The target was a bacterial type II toxin-antitoxin system RelE/ParE family toxin, or possibly one domain of it.

Target sequence: MRVVRYHPEAREEFLRQVAWYAGFSTRLAERYDRAVRKAEVQAAEAPEQWPPYSFRTRRIIDRTFKFSLVYFHNENEIYVVALAPMQRKPAYWKARLSDG

Starting nanobody, numbered sequentially along the chain: QVQLQESGGGLVQAGGSLRLSCAASGTTFSINIAGWYRQAPGKERELVASIFSGGRTLYADSVKGRFTISRDNAKNTVYLQMNSLKPEDTAVYYCAVIKLRRSGISVFTLYWGQGTQVTVSS

Predicted starting complex, target first:
């Protein structure tokens, strides 16, 4: 099974959303976490099954929490470049691909 | 195991300032994210400010320009400097810390303080 790795800014997107949902309740933050983990497992189990997206990435959409797990992969790992909120501009995360 | 203790609350007149402190014991504070939340009577708890381990800060729109979150890693303490206080800032303020596992797995542990009362009189 492929290892899942996060771009540092994608990891901060996760933390921001956990902090946001925790304000309403711990249970809601835990549900968000489970939704993100589900998307991670989906990508790791079948990385080519999910729709192609911009810049040679793929995405898995969560409609409950309204985010996309945007990733690319190789033989050994899934690299999450963004946990993109649906209301953000498309490809706002493009610069993360050059890690620059 | 992490224990959080808030201090610095109290009664202050509108336009005044307070500095809240959140002292952590049991682990380092700077691993992932710390935040200040508040809950006024009859309202839901809201995130006021947060600070990431890398130093990035985020604020609720209602407090931008008036409140500043900061931390002192040597003292394992997070601060909220509150300036230009308004009666609508009256609430119990809570400190929270969110820790992640080091790996790429999205798992967290959330720790809460017991709260400190801030009352802003007109």
């Amino acid at each position: 099974m492929r290892v899942v790795r996060y771009h540092p800014e994608a990891r901060e997107e996760f933390l921001r959303q956990v902090a946001w949902y925790a304000g309403f309740s711990t249970r809601l933050a835990e549900r968000y976490d489970r939704a993100v983990r589900k998307a991670e497992v989906q990508a790791a189990e079948a990385p080519e099954q999910w729709p192609p997206y911009s810049f040679r990435t793929r995405r898995i959409i969560d409609r409950t929490f309204k985010f996309s797990l945007v990733y690319f992969h190789n033989e050994n790992e899934i690299y999450v470049v963004a946990l993109a909120p649906m209301q953000r501009k498309p490809a706002y995360w493009k610069a993360r691909l050059s890690d620059g | 195991q992490v224990q959080l203790q808030e201090s610095g609350g109290g009664l202050v007149q509108a336009g005044g300032s307070l500095r809240l402190s959140c002292a952590a014991s049991g682990t380092t504070f700077s691993i992932n994210i710390a935040g200040w939340y508040r809950q006024a009577p009859g309202k839901e708890r809201e995130l006021v400010a947060s600070i990431f381990s890398g130093g990035r800060t985020l604020y609720a729109d209602s407090v931008k320009g008036r409140f500043t979150i900061s931390r002192d890693n040597a003292k394992n303490t997070v601060y909220l400097q509150m300036n230009s206080l308004k009666p609508e800032d009256t609430a119990v303020y809570y400190c929270a810390v969110i820790k992640l596992r080091r790996s790429g797995i999205s798992v967290f542990t959330l720790y809460w303080g017991q709260g400190t009362q801030v009352t802003v009189s007109s």

All structures and effects on binding were computed rather than measured.

The first design combined R56N and L58D in CDR2 with G104S and S106T in CDR3, and was predicted to bind more strongly than the starting nanobody. Asn56 replaced a salt bridge to target Glu12 with a hydrogen bond, while Asp58 added a salt bridge to target Arg16. Thr106 lay against target Tyr6 and Phe14, whereas serine had met Arg37; Ser104 made no lasting contact. Credit could not be divided, and all four substitutions entered the working design.

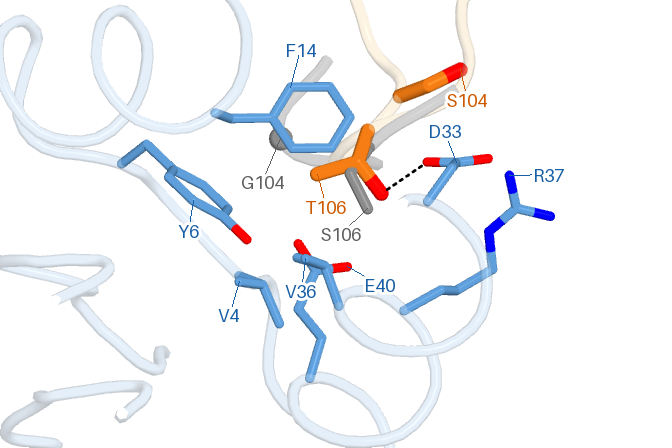
S106T and G104S with target Tyr6, Phe14 and Arg37, showing old side chains in gray, new ones in orange and target residues in blue. These views use one predicted model apiece and draw its polar contacts as dashes; some don't hold up in repeat predictions, and the text doesn't count them.

With D58N and T106S, predicted affinity fell sharply. Neutral Asn58 lost the salt bridge to target Arg16, and Ser106, lacking threonine's methyl group, left target Tyr6 and Phe14. Either loss could have been responsible.

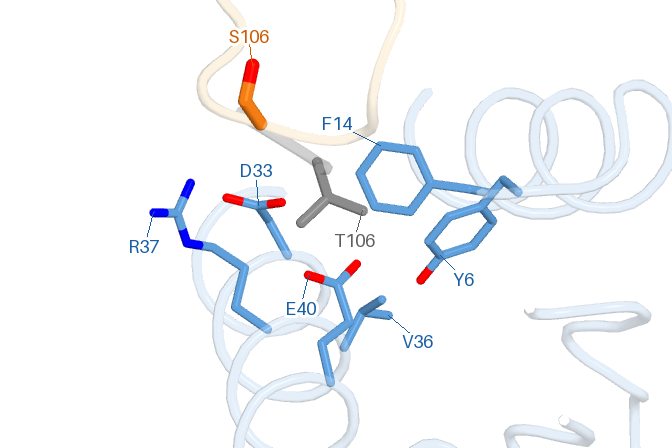
T106S with target Tyr6, Phe14, Asp33 and Arg37.

Checked in silico, V107G in CDR3 looked like an upgrade and was retained. Valine had only grazed target Asp33 and Arg37, whereas glycine formed a backbone hydrogen bond to Asp33, and binder Thr106 reached target Val36. Removing the side chain probably let the loop settle closer.

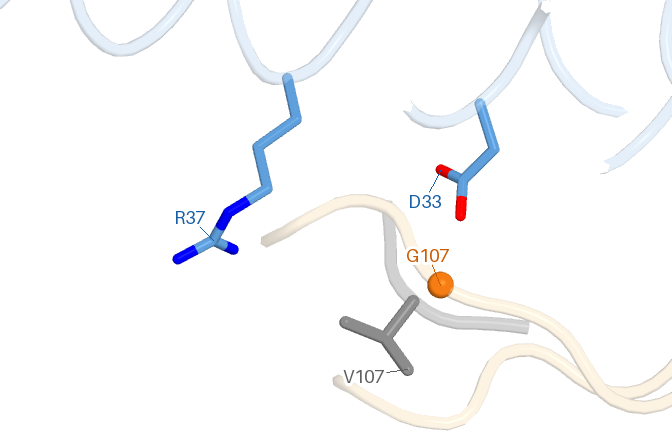
V107G with target Asp33 and Arg37.

Relative to the working design, F52L with R101Q left the modelled interaction about as strong, and neither was kept. Leu52 covered target Glu12, Leu15 and Arg16 as phenylalanine had, suggesting that an aromatic ring was dispensable. Gln101 gave up only a marginal contact with target Asp33, although binder Asn56 lost its hydrogen bond.

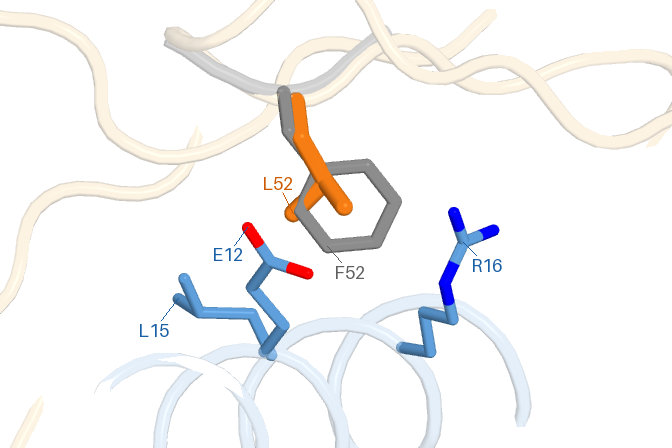
F52L with target Glu12, Leu15 and Arg16.

The design carrying S104V and L110Y was predicted to bind far more weakly. Val104 made no stable contact. Tyr110 added target Ala22 to leucine's contact with Thr26, but binder Leu100, Thr106 and Phe108 each lost a nonpolar partner, perhaps because the larger ring displaced CDR3.

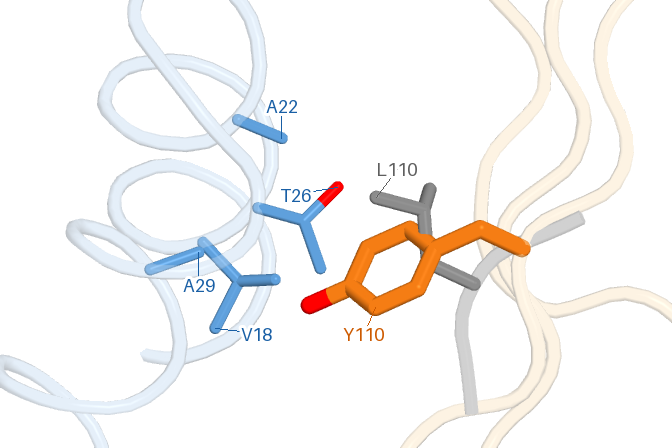
L110Y with target Val18, Ala22, Thr26 and Ala29.

Predicted affinity also dropped steeply for D58Q with L110E. Gln58 offered target Arg16 a hydrogen bond in place of the salt bridge. Glu110 hydrogen-bonded to target Thr26 but brought charge to a site previously served by leucine, and binder Leu47 lost target Ala19. The new hydrogen bonds apparently did not compensate.

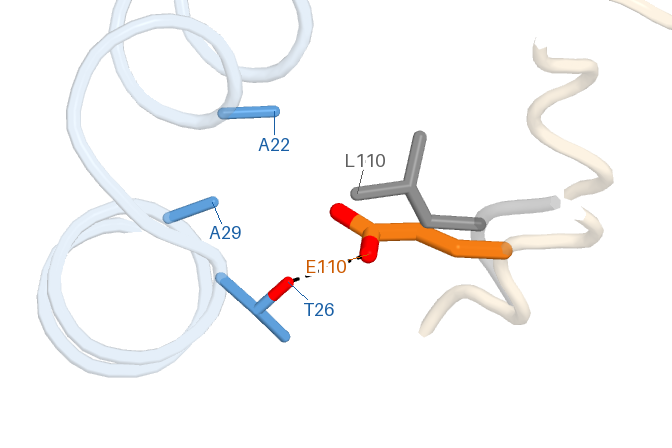
L110E with target Ala22, Thr26 and Ala29.

In silico, F52E with S103G appeared to be a downgrade. Glu52 formed a salt bridge with target Arg16, but left Leu15 and sat near the like-charged Glu12, while binder Asn56 and Asp58 lost their polar bonds. Gly103 lost a backbone hydrogen bond to target Arg11. A second acid near Arg16 seemed to compete with the first.

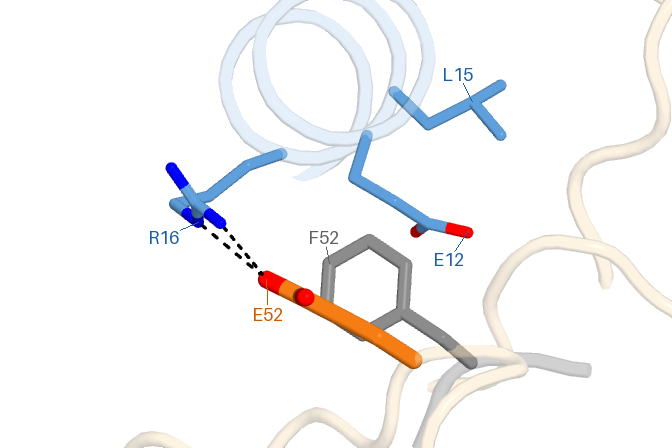
F52E with target Glu12, Leu15 and Arg16.

Together, S104H and F108N made the modelled interaction much weaker. Phe108 had lain across target Val18, Ala29, Glu30 and Asp33; the small, polar asparagine held none of them. His104 reached target Arg37, but binder Asn32, Leu100 and Thr106 lost contacts, consistent with the removal of a hydrophobic anchor.

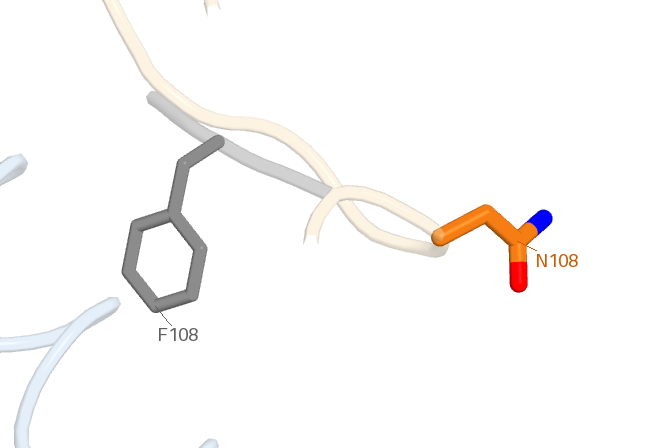
F108N with the old binder laid onto the new pose and no target residue close enough to draw.

The design with G54S and I105A was predicted to bind more strongly and became the working design. Where glycine had contributed no contact, Ser54 gave target Glu12 another hydrogen bond from CDR2. Residue 105 stayed peripheral as either isoleucine or alanine. The new bond was a plausible, though not isolated, cause.

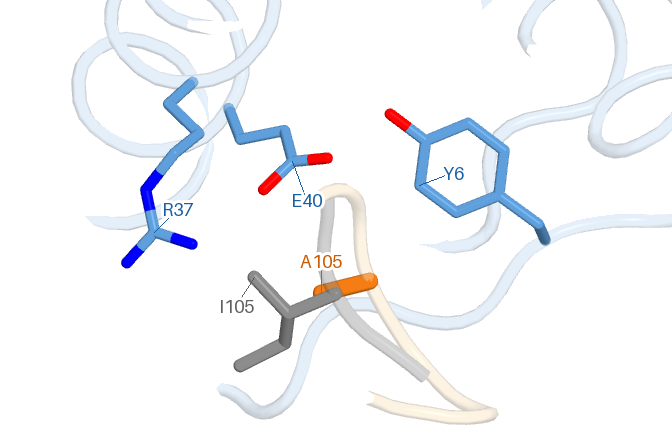
I105A with target Tyr6, Arg37 and Glu40.

For N56S with F108R, predicted affinity declined severely. The shorter Ser56 lost the hydrogen bond to target Glu12. Arg108 merely brushed target Glu30, forming no salt bridge to offset the lost ring, and binder Leu100 and Thr106 both left target Phe14.

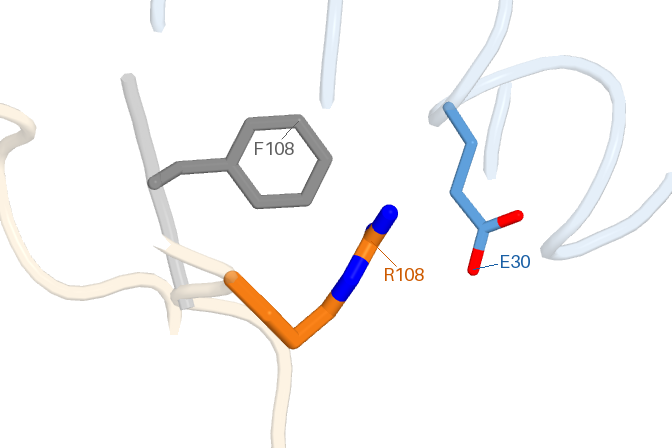
F108R with target Glu30, the old binder laid onto the new pose.

The computed effect of S104D with T106S was roughly neutral, and the pair was set aside. Asp104 remained at the edge of the target's N-terminal strand. Ser106 lost threonine's hydrogen bond to target Asp33 but still met Phe14, Val36 and Glu40. This tolerance pointed to D58N as the costlier partner earlier, although the surrounding loop had since changed.

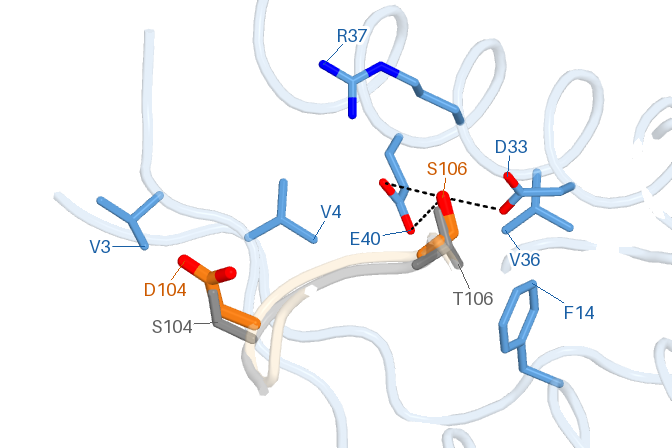
T106S and S104D with target Val4, Phe14, Asp33, Val36 and Glu40.

Combining F52V, D58A, L100S and S104N weakened the modelled interaction. Val52 retained only target Glu12, Ala58 lost the salt bridge, and Ser100 exchanged leucine's contacts with target Arg11, Phe14 and Leu15 for a hydrogen bond to Arg11. Asn104 met target Arg5, and binder Ser50 and Asn56 hydrogen-bonded to target Arg16, perhaps softening the loss.

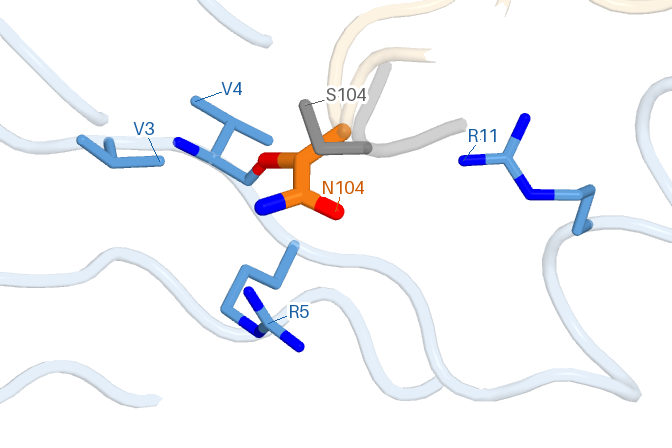
S104N with target Val3, Val4, Arg5 and Arg11.

The design bearing I33V in CDR1 and A105P was predicted to bind about as strongly as the working design, which stood. Val33 preserved the contact with target Leu15. Pro105 went beyond alanine, resting on target Val4 and Tyr6 with a backbone hydrogen bond to Arg11. The contacts did not explain the absence of a gain.

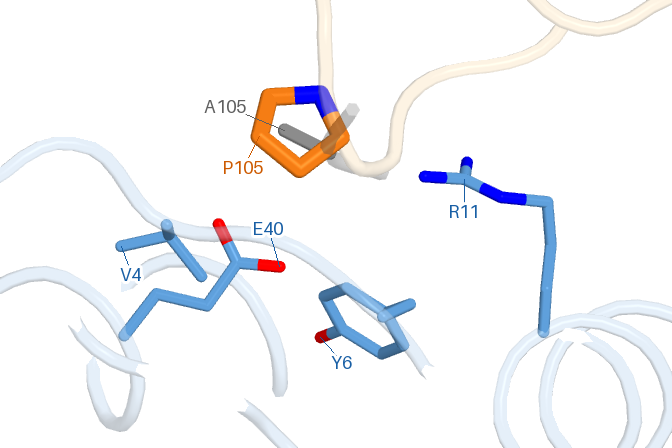
A105P with target Val4, Tyr6, Arg11 and Glu40.

Predicted affinity went down with R102D and F108L. Asp102 removed a like-charge approach to target Arg37 but found no partner. Leu108 touched target Phe14, Val18 and Asp33 while losing Ala29 and Glu30. The decline was milder than in designs with Asn108 or Arg108, suggesting that leucine partly replaced the ring.

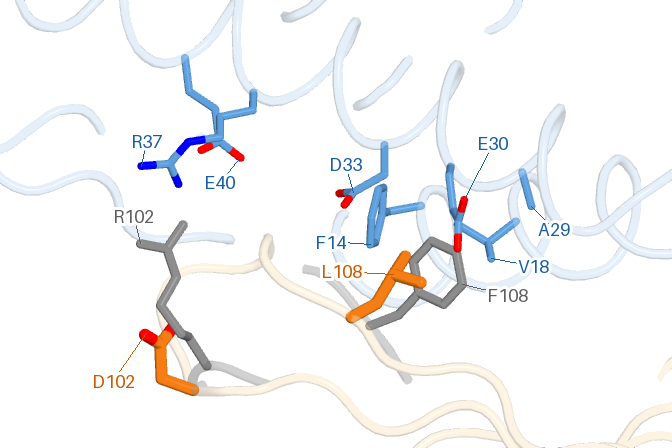
F108L and R102D with target Phe14, Val18, Ala29, Glu30, Asp33 and Arg37.

In silico, A105R with T106N made little difference and was not adopted. Arg105 remained peripheral, while Asn106 surrendered threonine's contacts with target Phe14 and Val36 and its hydrogen bonds to Asp33 and Glu40. Relief of the repulsion between binder Arg102 and target Arg37 may have compensated, or position 106 mattered less than its contacts implied.

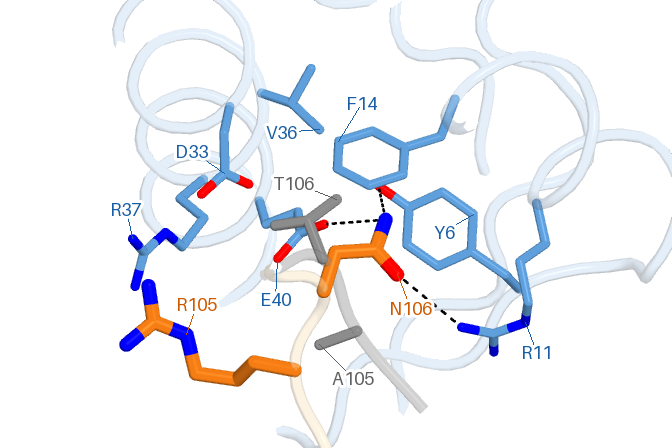
T106N and A105R with target Phe14, Asp33, Val36, Arg37 and Glu40.

The CDR1 substitutions I31F and I33L strengthened the modelled interaction and were carried forward. Residue 31 had no steady contact before or after. Leu33 added target Ala19 to isoleucine's contact with Leu15, and binder Ile98 also reached Leu15. A closer hydrophobic fit was the likeliest explanation, though an indirect effect of Phe31 remained possible.

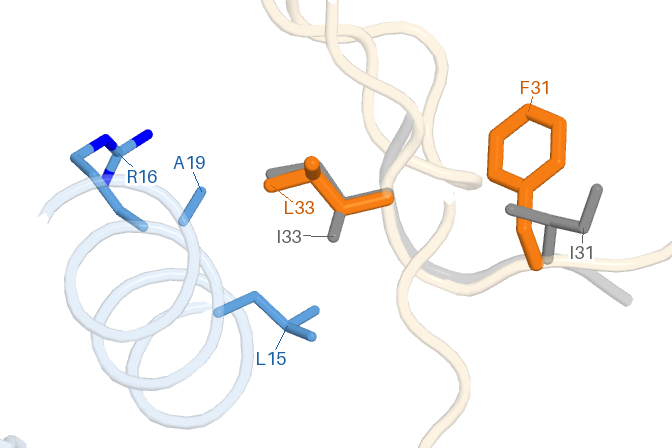
I33L and I31F with target Leu15, Arg16 and Ala19.

The design with R102G and S103P was predicted to match the working design and did not replace it. Pro103 preserved the backbone hydrogen bond to target Arg11. Gly102 removed a positive charge near target Arg37 without evident benefit, suggesting that this repulsion cost little.

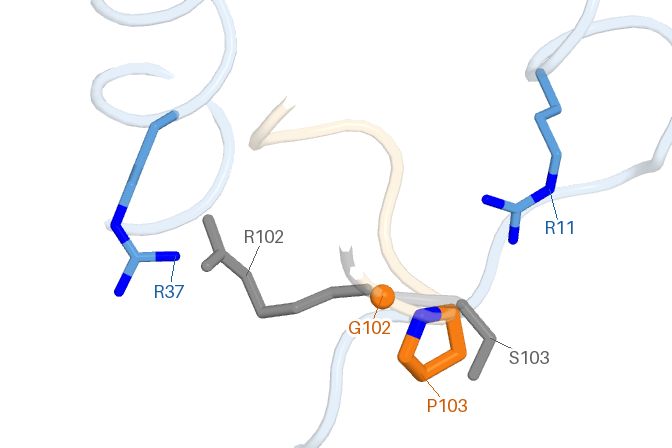
S103P and R102G with target Arg11 and Arg37.

The best design therefore carried I31F, I33L, G54S, R56N, L58D, G104S, I105A, S106T and V107G. It had a confidently modelled interface and was predicted to bind far more strongly than the starting nanobody.

Final sequence: QVQLQESGGGLVQAGGSLRLSCAASGTTFSFNLAGWYRQAPGKERELVASIFSSGNTDYADSVKGRFTISRDNAKNTVYLQMNSLKPEDTAVYYCAVIKLRRSSATGFTLYWGQGTQVTVSS

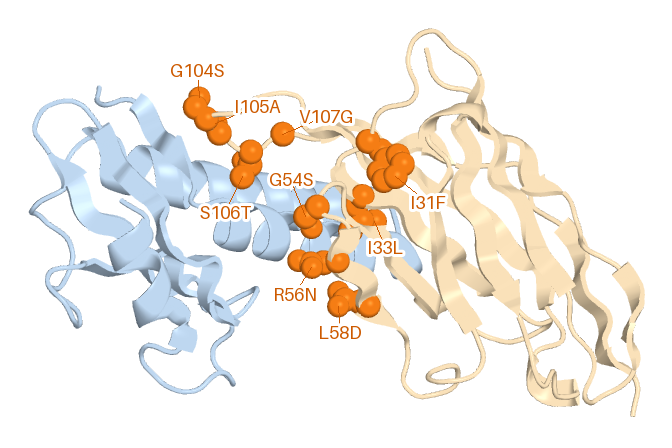
The final complex, with the target in pale blue, the binder in pale orange and side chains differing from the start as orange spheres.

Overall, the predictions favored hydrophobic coverage of the target's helical face at Phe14, Leu15, Val18, Ala19 and Ala29, supplied by binder Leu33, Ile98, Leu100, Phe108 and phenylalanine or leucine at 52. Leu110 covered target Thr26, with framework Tyr37, Leu47 and Trp112 completing the surface. Beside this patch, the predictions favored binder Asp58 opposite target Arg16, and the neutral donors Ser54 and Asn56 opposite target Glu12. Glycine at binder position 107, allowing a backbone bond to target Asp33, was the only gain isolated to one substitution. Binder positions 102 to 106 tolerated several replacements, and extra contacts with the target's N-terminal strand brought no clear reward. Although tested only in combination, the changes the predictions disfavored were loss of the charge at binder position 58, an acid at 52, shrinking residues 52 and 100 to valine and serine, replacing Phe108, especially with a polar side chain, and placing tyrosine or glutamate at 110.